Designing a minibinder against SsgA

The binder covers a surface of the sporulation and cell division protein SsgA that runs from strands and loops with exposed backbone to a helix rich in hydrophobic side chains. It is an 81-residue minibinder with three helices. All structures and outcomes here are computed, so statements about binding are predictions from a modelled interface, not measurements.

Target sequence: MHEVIAHGVPAALVALGAPEVEACLEYRVDDPYAVSMAFGAGCALGGSSVAWVFARKLLVDGVTTSAGLGDVRVRPYDPEQTVIEFWVDGACAVLLLRTEDIRAFLSATYRAVPLGSEWRRISWDEVLARLTEGQH

Starting binder: MKKELKELSKEFKKKLENIGLSKKEKKIVYKLIDKLAEESYKESLKKGYSENYYYYFLKEMYKYLKKKLKKLVKKRKKKKK

Backbone model:
């Protein structure tokens, strides 16, 4: 099964005027711990661009409390909005999304792969073998 | 990120103190844990996913490994009887 869940949602770039862009949130059942987010050309224009791929758990936690480490961080901004920060080489893109849009996306992903059940979709013995193969 | 994966491994080793691994088993398992963290870091450099993904994936891998090790200890204790 190659089920994919994708939601287009509005996002505001935190800058003067807070211009609105479209973001695409995506979840793939065969990659159950990951979500991806693309915006601008990567979302709407057919131009090839790298989506940001990060942990689903980060969104789950980040809508209620500050979460993340390194290059993607998520936190509540106000009662209705969530901040997502993307860090590259000391530069930061800060986006505001509506929390209800994130929760709707997450709810759709939970119907496909419930939270806490992701491990059932991973062949862990194969993963462990692959990661330790260099010690032969 | 390498530091964060190392700290996760230290935390996991502490969680294994009470599951009944022998001294010989601990030596083997701790080497495995260190290898898994190093290989997870190497994958993070190649695959292009965010650092938090590899951190959470390793965490879930350790949950699975702990379950597997508990079964191994149980089975060993039954055979020693």
């Amino acid at each position: 099964m190659h089920e994919v869940i994708a939601h287009g949602v509005p996002a505001a770039l935190v800058a003067l005027g807070a211009p609105e862009v479209e973001a695409c949130l995506e979840y793939r059942v065969d990659d159950p711990y990951a979500v991806s987010m693309a915006f601008g050309a990567g979302c709407a224009l057919g131009g090839s661009s790298v989506a940001w791929v990060f942990a689903r758990k980060l969104l789950v936690d980040g809508v209620t409390t500050s979460a993340g480490l390194g290059d993607v961080r998520v936190r509540p901004y106000d009662p209705e909005q969530t901040v997502i920060e993307f860090w590259v080489d000391g530069a930061c893109a800060v986006l505001l999304l509506r929390t209800e849009d994130i929760r709707a996306f997450l709810s759709a992903t939970y119907r496909a792969v419930p939270l806490g059940s992701e491990w059932r979709r991973i062949s862990w013995d194969e993963v462990l073998a692959r990661l330790t193969e260099g010690q032969h | 990120m390498k530091k964060e994966l190392k700290e996760l491994s230290k935390e996991f080793k502490k969680k294994l103190e009470n599951i009944g691994l022998s001294k010989k088993e601990k030596k083997i398992v701790y080497k495995l844990i260190d290898k898994l963290a190093e290989e997870s870091y190497k994958e993070s450099l190649k695959k292009g996913y965010s650092e938090n993904y590899y951190y959470y994936f390793l965490k879930e891998m350790y949950k699975y490994l702990k379950k597997k090790l508990k079964k191994l200890v149980k089975k060993r204790k039954k055979k020693k009887k």

Every mutation is in the binder. Each mutant is made from, and compared with, the best design so far, initially the starting binder.

1. Problem: What does Leu32→His/Ser50→Asn/Met61→Phe do? Solution: It is predicted to destabilize the complex greatly. Ser50 had paired its backbone with target Val53, while Met61 lay against target Trp124, Leu128 and Leu131. The mutant cannot be placed reliably, so the cause remains open.

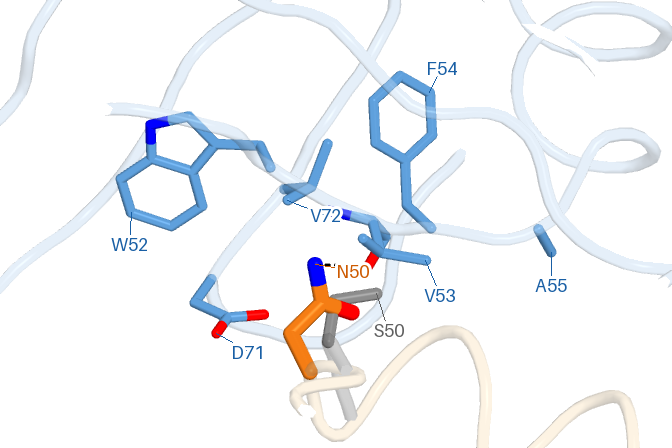
Ser50→Asn near target Val53 and Phe54, with the old side chain gray, the new one orange and target residues blue. Throughout, dashed lines are the polar contacts of just the one model drawn; some don't hold up in repeat predictions, and the text doesn't count them.

2. Problem: How does Ile19→Val/Asn52→Asp/Glu60→Asp fare? Solution: The predicted effect is negative. Position 52 trades a hydrogen bond to the backbone of target Ala55 for contact with target Leu58. Asp60 keeps the bond to target Tyr33 and reaches target Trp119, but nears the like charge of target Glu118. Two neighboring bonds to target backbone also disappear; position 19 makes no lasting contact.

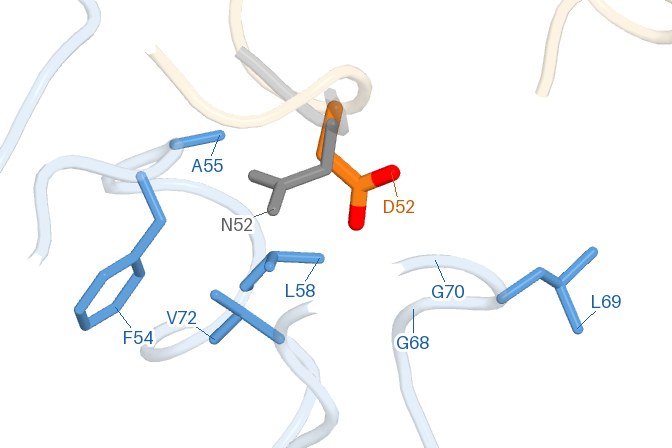
Asn52→Asp beside target Ala55 and Leu58.

3. Problem: What follows from Lys35→His/Tyr56→Trp/Met61→Leu? Solution: This set is predicted to be harmful. His35 gains a bond to the backbone of target Leu131, whereas Leu61 no longer reaches that residue. Trp56 keeps tyrosine's partners, and binder Glu51 loses a bond to target Asp71. These mixed changes single out no culprit.

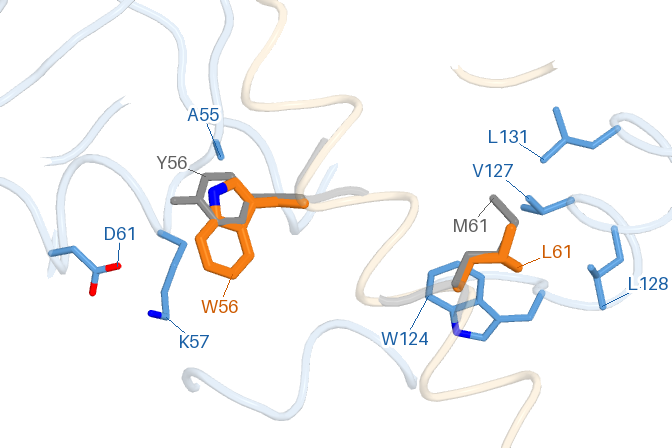
Met61→Leu and Tyr56→Trp with target Ala55, Lys57, Trp124 and Leu131.

4. Problem: And Lys35→Glu/Asn52→Asp/Met61→Phe? Solution: It is predicted to be very damaging. Glu35 bonds to target Gln135, Asp52 bonds to target loop backbone, and Phe61 adds target Val127. However, binder Leu36, Glu39 and Glu43 lose contacts, including a salt bridge to target Arg130. The bulky ring may push the binder's second helix away.

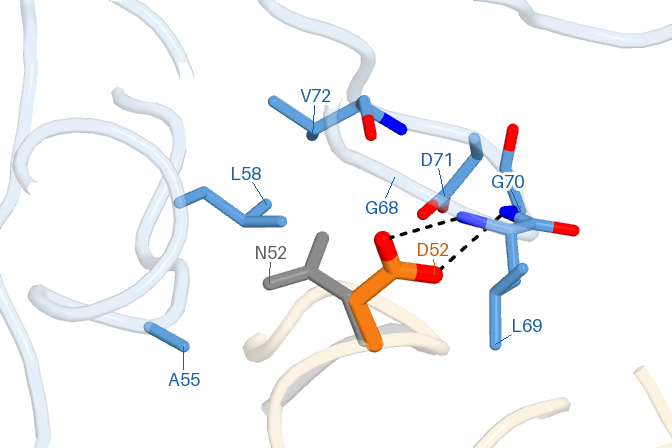
Asn52→Asp near target Leu69, Gly70 and Asp71.

5. Problem: What should we expect of Lys35→Gln/Phe57→Asn/Tyr64→Asn? Solution: The predicted effect is strongly negative, with no dependable binding arrangement. Phe57 had nestled among target Tyr33, Ile122, Trp124 and Val127, and Tyr64 covered target Trp124 and Leu128. Small polar amides probably substitute poorly for rings on this oily surface.

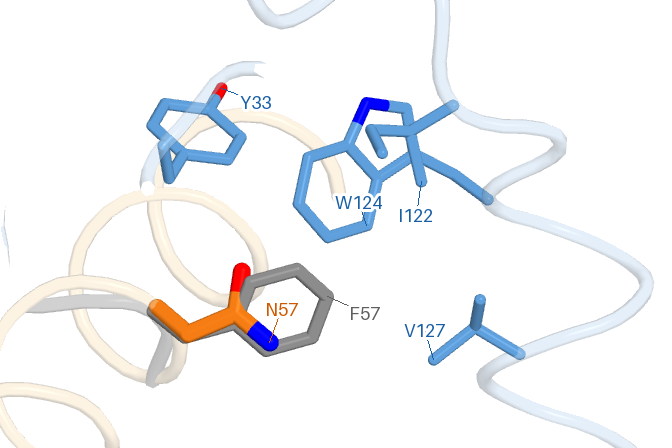
Phe57→Asn, overlaid on the earlier design's pose, among target Tyr33, Ile122, Trp124 and Val127.

6. Problem: Where does Glu43→Arg/Ser50→His/Tyr53→Ala lead? Solution: It is predicted to destabilize the complex severely, leaving the binder's placement uncertain. Arginine would confront target Arg130 with a like charge, and alanine removes a ring that rested on target Tyr33, Ala34 and Phe54. Either could contribute, as could crowding by His50.

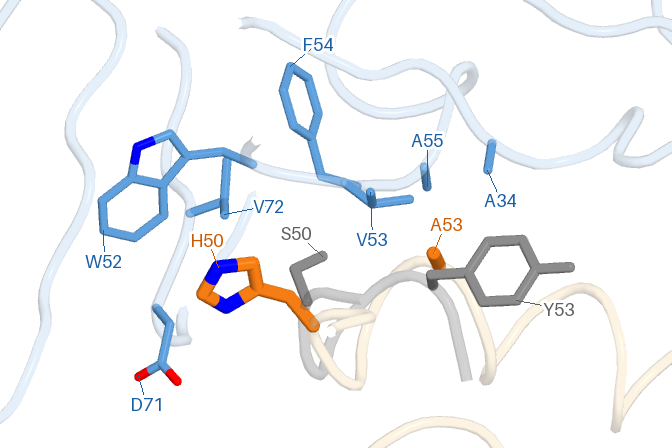
Ser50→His and Tyr53→Ala near target Ala34, Val53 and Phe54.

7. Problem: How about Glu60→Leu/Tyr64→Trp/Lys67→Gly? Solution: The trio is predicted to be very harmful. Leu60 and Trp64 preserve packing but lose hydrogen bonds to target Tyr33 and Asp125, respectively. Binder Glu51 and Asn52 also lose bonds. Lys67 hardly met the target, though glycine there may loosen the binder's third helix.

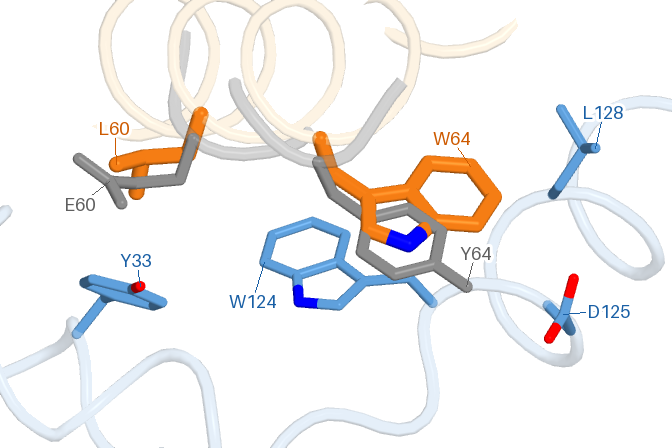
Tyr64→Trp and Glu60→Leu with target Tyr33, Trp124 and Asp125.

8. Problem: What comes of Tyr56→Trp/Glu60→Lys/Tyr64→Gln? Solution: A large negative effect is predicted, and no trustworthy complex emerges. Lysine reverses the charge beside target Tyr33 and Trp124, while glutamine removes the ring covering target Leu128. Both are plausible causes, but neither is isolated.

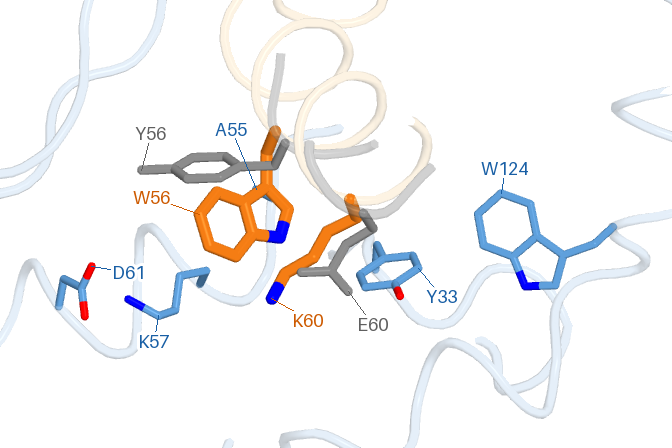
Tyr56→Trp and Glu60→Lys near target Tyr33, Lys57 and Trp124.

9. Problem: What happens with Ser50→Arg/Glu51→Val/Asn52→Val, where the third helix begins? Solution: This is predicted to be highly damaging. Arg50 still touches target Val53 but loses serine's hydrogen bonds to it. Val52 meets target Leu58 and Val72, giving up the bond to target Ala55. The new packing apparently cannot replace bonding along the target strand.

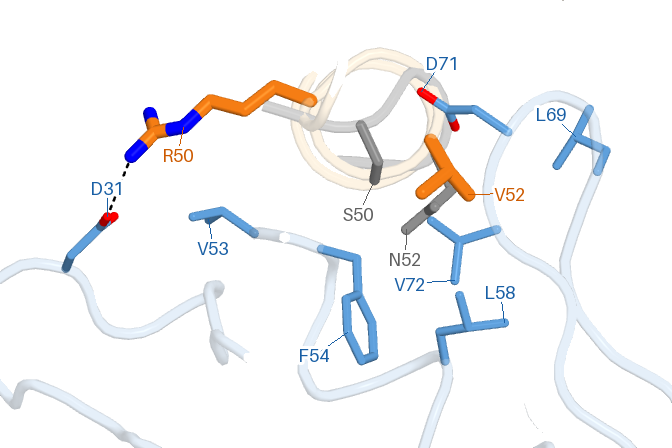
Asn52→Val and Ser50→Arg with target Val53, Leu58 and Val72.

10. Problem: How does Met61→Val/Tyr64→Ser/Lys68→Asn compare? Solution: It is predicted to destabilize the complex sharply, and its docking is unresolved. The old side chains covered target Trp124 and Leu128, with Lys68 forming a salt bridge to target Asp125. Shorter replacements probably cannot reach as well, and asparagine lacks the charge.

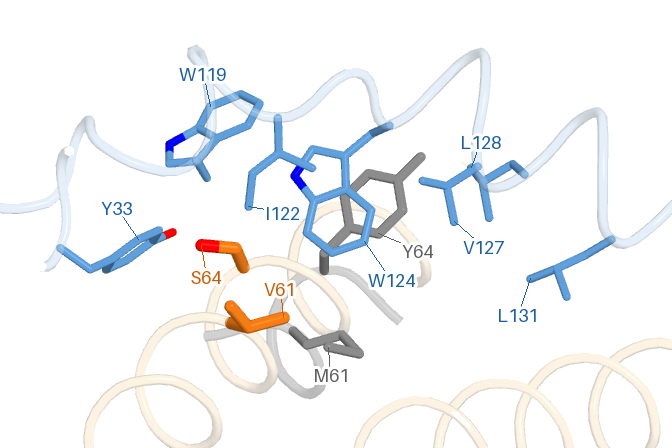
Met61→Val and Tyr64→Ser near target Trp124, Leu128 and Leu131.

11. Problem: What does Met1→Arg/Phe57→His/Glu60→Leu bring? Solution: It is predicted to be severely harmful, and the new contacts cannot be read with confidence. Met1 had touched target Leu69, while Phe57 and Glu60 shared target Tyr33 and Trp124. As in mutant 5, a more polar residue 57 may suit its hydrophobic surroundings poorly.

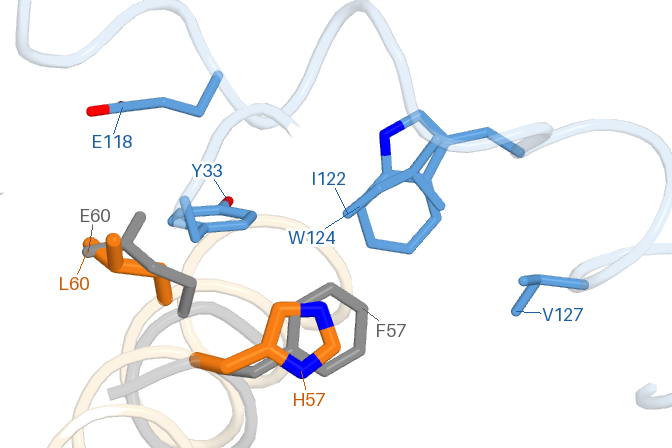
Phe57→His and Glu60→Leu among target Tyr33, Ile122 and Trp124.

12. Problem: What is the effect of Phe12→Thr/Glu39→Asn/Tyr56→Glu? Solution: It is predicted to be harmless but no better, so the starting binder stays. Asn39 and binder Lys35 gain bonds to the backbone of target Leu131 and Thr132. Position 56 loses target Lys57, and binder Glu60 loses its bond to target Tyr33. Gains and losses may cancel; position 12 is outside the interface.

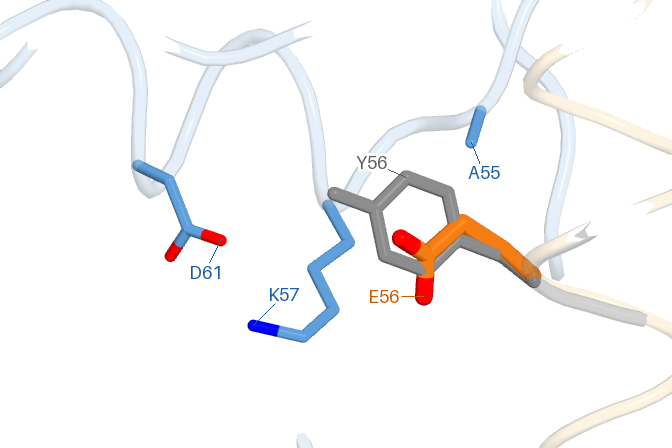
Tyr56→Glu beside target Ala55 and Lys57.

13. Problem: How does Ser40→Leu/Asn52→Asp/Glu60→Asp turn out? Solution: It is predicted to stabilize the complex and becomes the best design so far. Leu40 grazes target Leu131, Asp52 adds target Leu58 while keeping the bond to target Ala55, and Asp60 adds target Trp119. Mutant 2 had both aspartates, so the difference lies in gaining Leu40, keeping Ile19, or both. Leucine may steady the second helix, since its faint contact explains little.

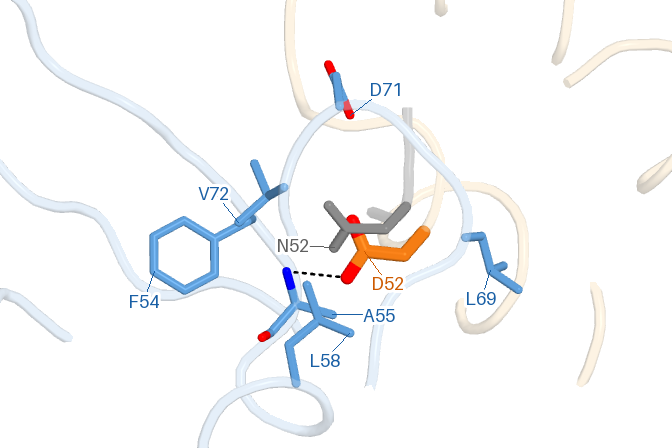
Asn52→Asp with target Ala55, Leu58 and Asp71.

14. Problem: On this background, what does Leu5→Thr/Glu39→Asn/Tyr56→Glu do? Solution: The predicted effect is positive, and all three mutations are carried forward. Asn39 and binder Lys35 again bond to the backbone of target Leu131 and Thr132, perhaps capping that helix. Binder Leu40 settles against target Leu131, and Glu56 retains target Lys57 but leaves target Ala55. Position 5 has no lasting contact. Both the background and the first-helix mutation differ from mutant 12, so either could explain the contrast.

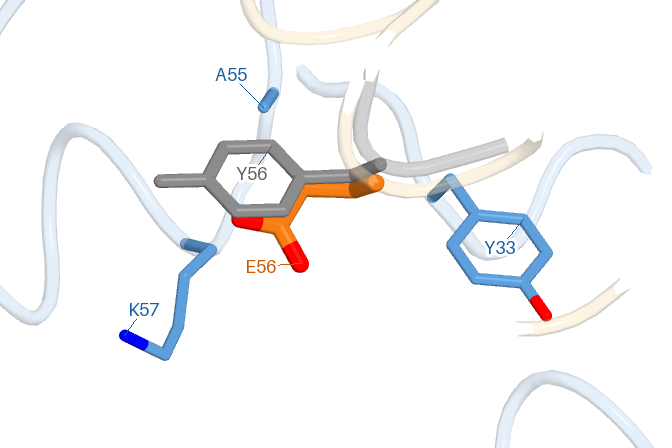
Tyr56→Glu near target Tyr33, Ala55 and Lys57.

15. Problem: What about Lys2→Ile/Asn39→Leu/Glu51→Phe? Solution: It is predicted to be damaging. Leu39 touches target Leu131 but cannot hydrogen-bond through its side chain, and binder Lys35 lets go of target Thr132. Phe51 keeps target Leu69, while position 2 loses only glancing contacts. The lost bonds at the target helix's end are a likely cause.

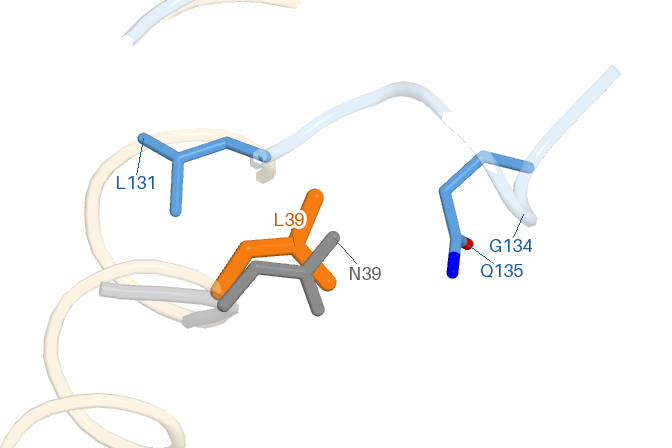
Asn39→Leu beside target Leu131 and Gln135.

16. Problem: How does Lys46→Ala/Glu51→Asp/Met61→Leu perform? Solution: It is predicted to be tolerated, without gain, and is not kept. Asp51 only skims target Leu69, and Leu61 holds target Trp124 and Leu128 but loses target Leu131. Position 46 remains off the interface. The lost contacts seem dispensable here.

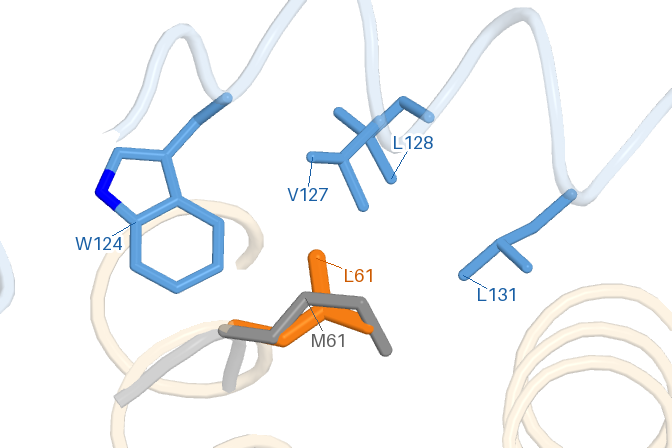
Met61→Leu with target Trp124, Leu128 and Leu131.

17. Problem: What results from Val29→Ala/Tyr49→Lys/Asp52→Asn? Solution: The predicted effect is about neutral, leaving the best design so far unchanged. Lys49 replaces a hydrogen bond to target Asp31 with a salt bridge. Asn52 bonds to the backbone of target Ala55 instead of target Leu69, and position 29 has no regular partner. These look like even exchanges.

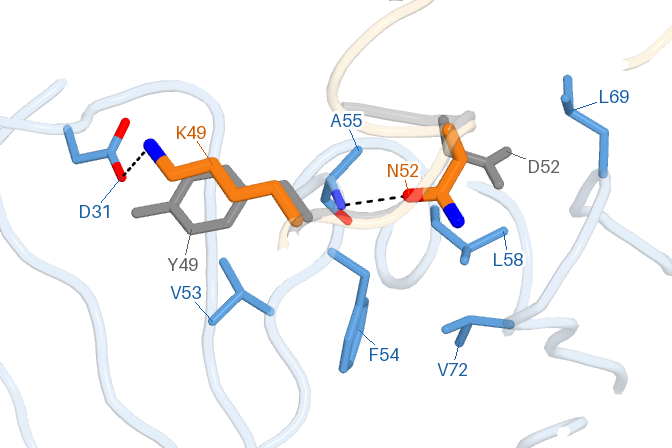
Asp52→Asn and Tyr49→Lys near target Asp31, Ala55 and Leu69.

The best design overall is mutant 14, carrying Leu5→Thr/Glu39→Asn/Ser40→Leu/Asn52→Asp/Tyr56→Glu/Glu60→Asp. Its interface is modelled with confidence, and it is predicted to bind better than the start.

Final binder: MKKETKELSKEFKKKLENIGLSKKEKKIVYKLIDKLAENLYKESLKKGYSEDYYYEFLKDMYKYLKKKLKKLVKKRKKKKK

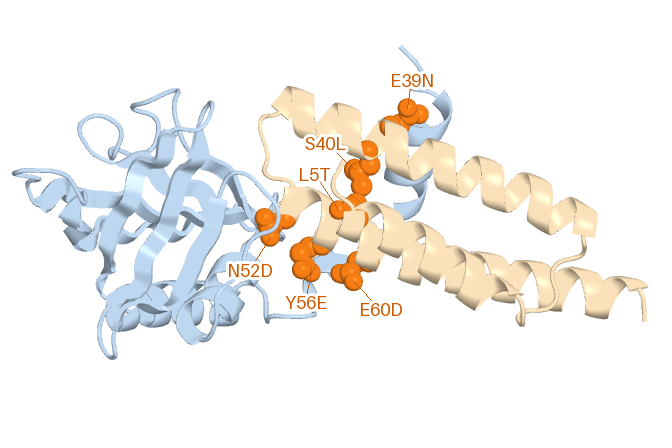
The final complex, with the target pale blue, the binder pale orange and side chains that differ from the start as orange spheres.

What does SsgA want from a binder? The predictions favor hydrophobic cover around target Trp124, Leu128 and Leu131: rings at binder Phe57 and Tyr64, leucines at 36 and 40, and methionine or leucine at 61. Along the target strands, they favor a small binder Ser50 pairing with target Val53, and the ring of binder Tyr53 against target Tyr33.

Around this core, they favor polar partners. Binder Asn39 and Lys35 bond to target backbone, as does aspartate or asparagine at 52. An acidic residue 60 meets target Tyr33, tyrosine or lysine at 49 meets target Asp31, and binder Glu43 and Lys68 pair with target Arg130 and Asp125.

Because mutations came in threes, each warning is an inference, but the predictions argue against larger residues at binder position 50, phenylalanine at 61, small polar replacements at 57 or 64, and removing the negative charge at 43 or 60.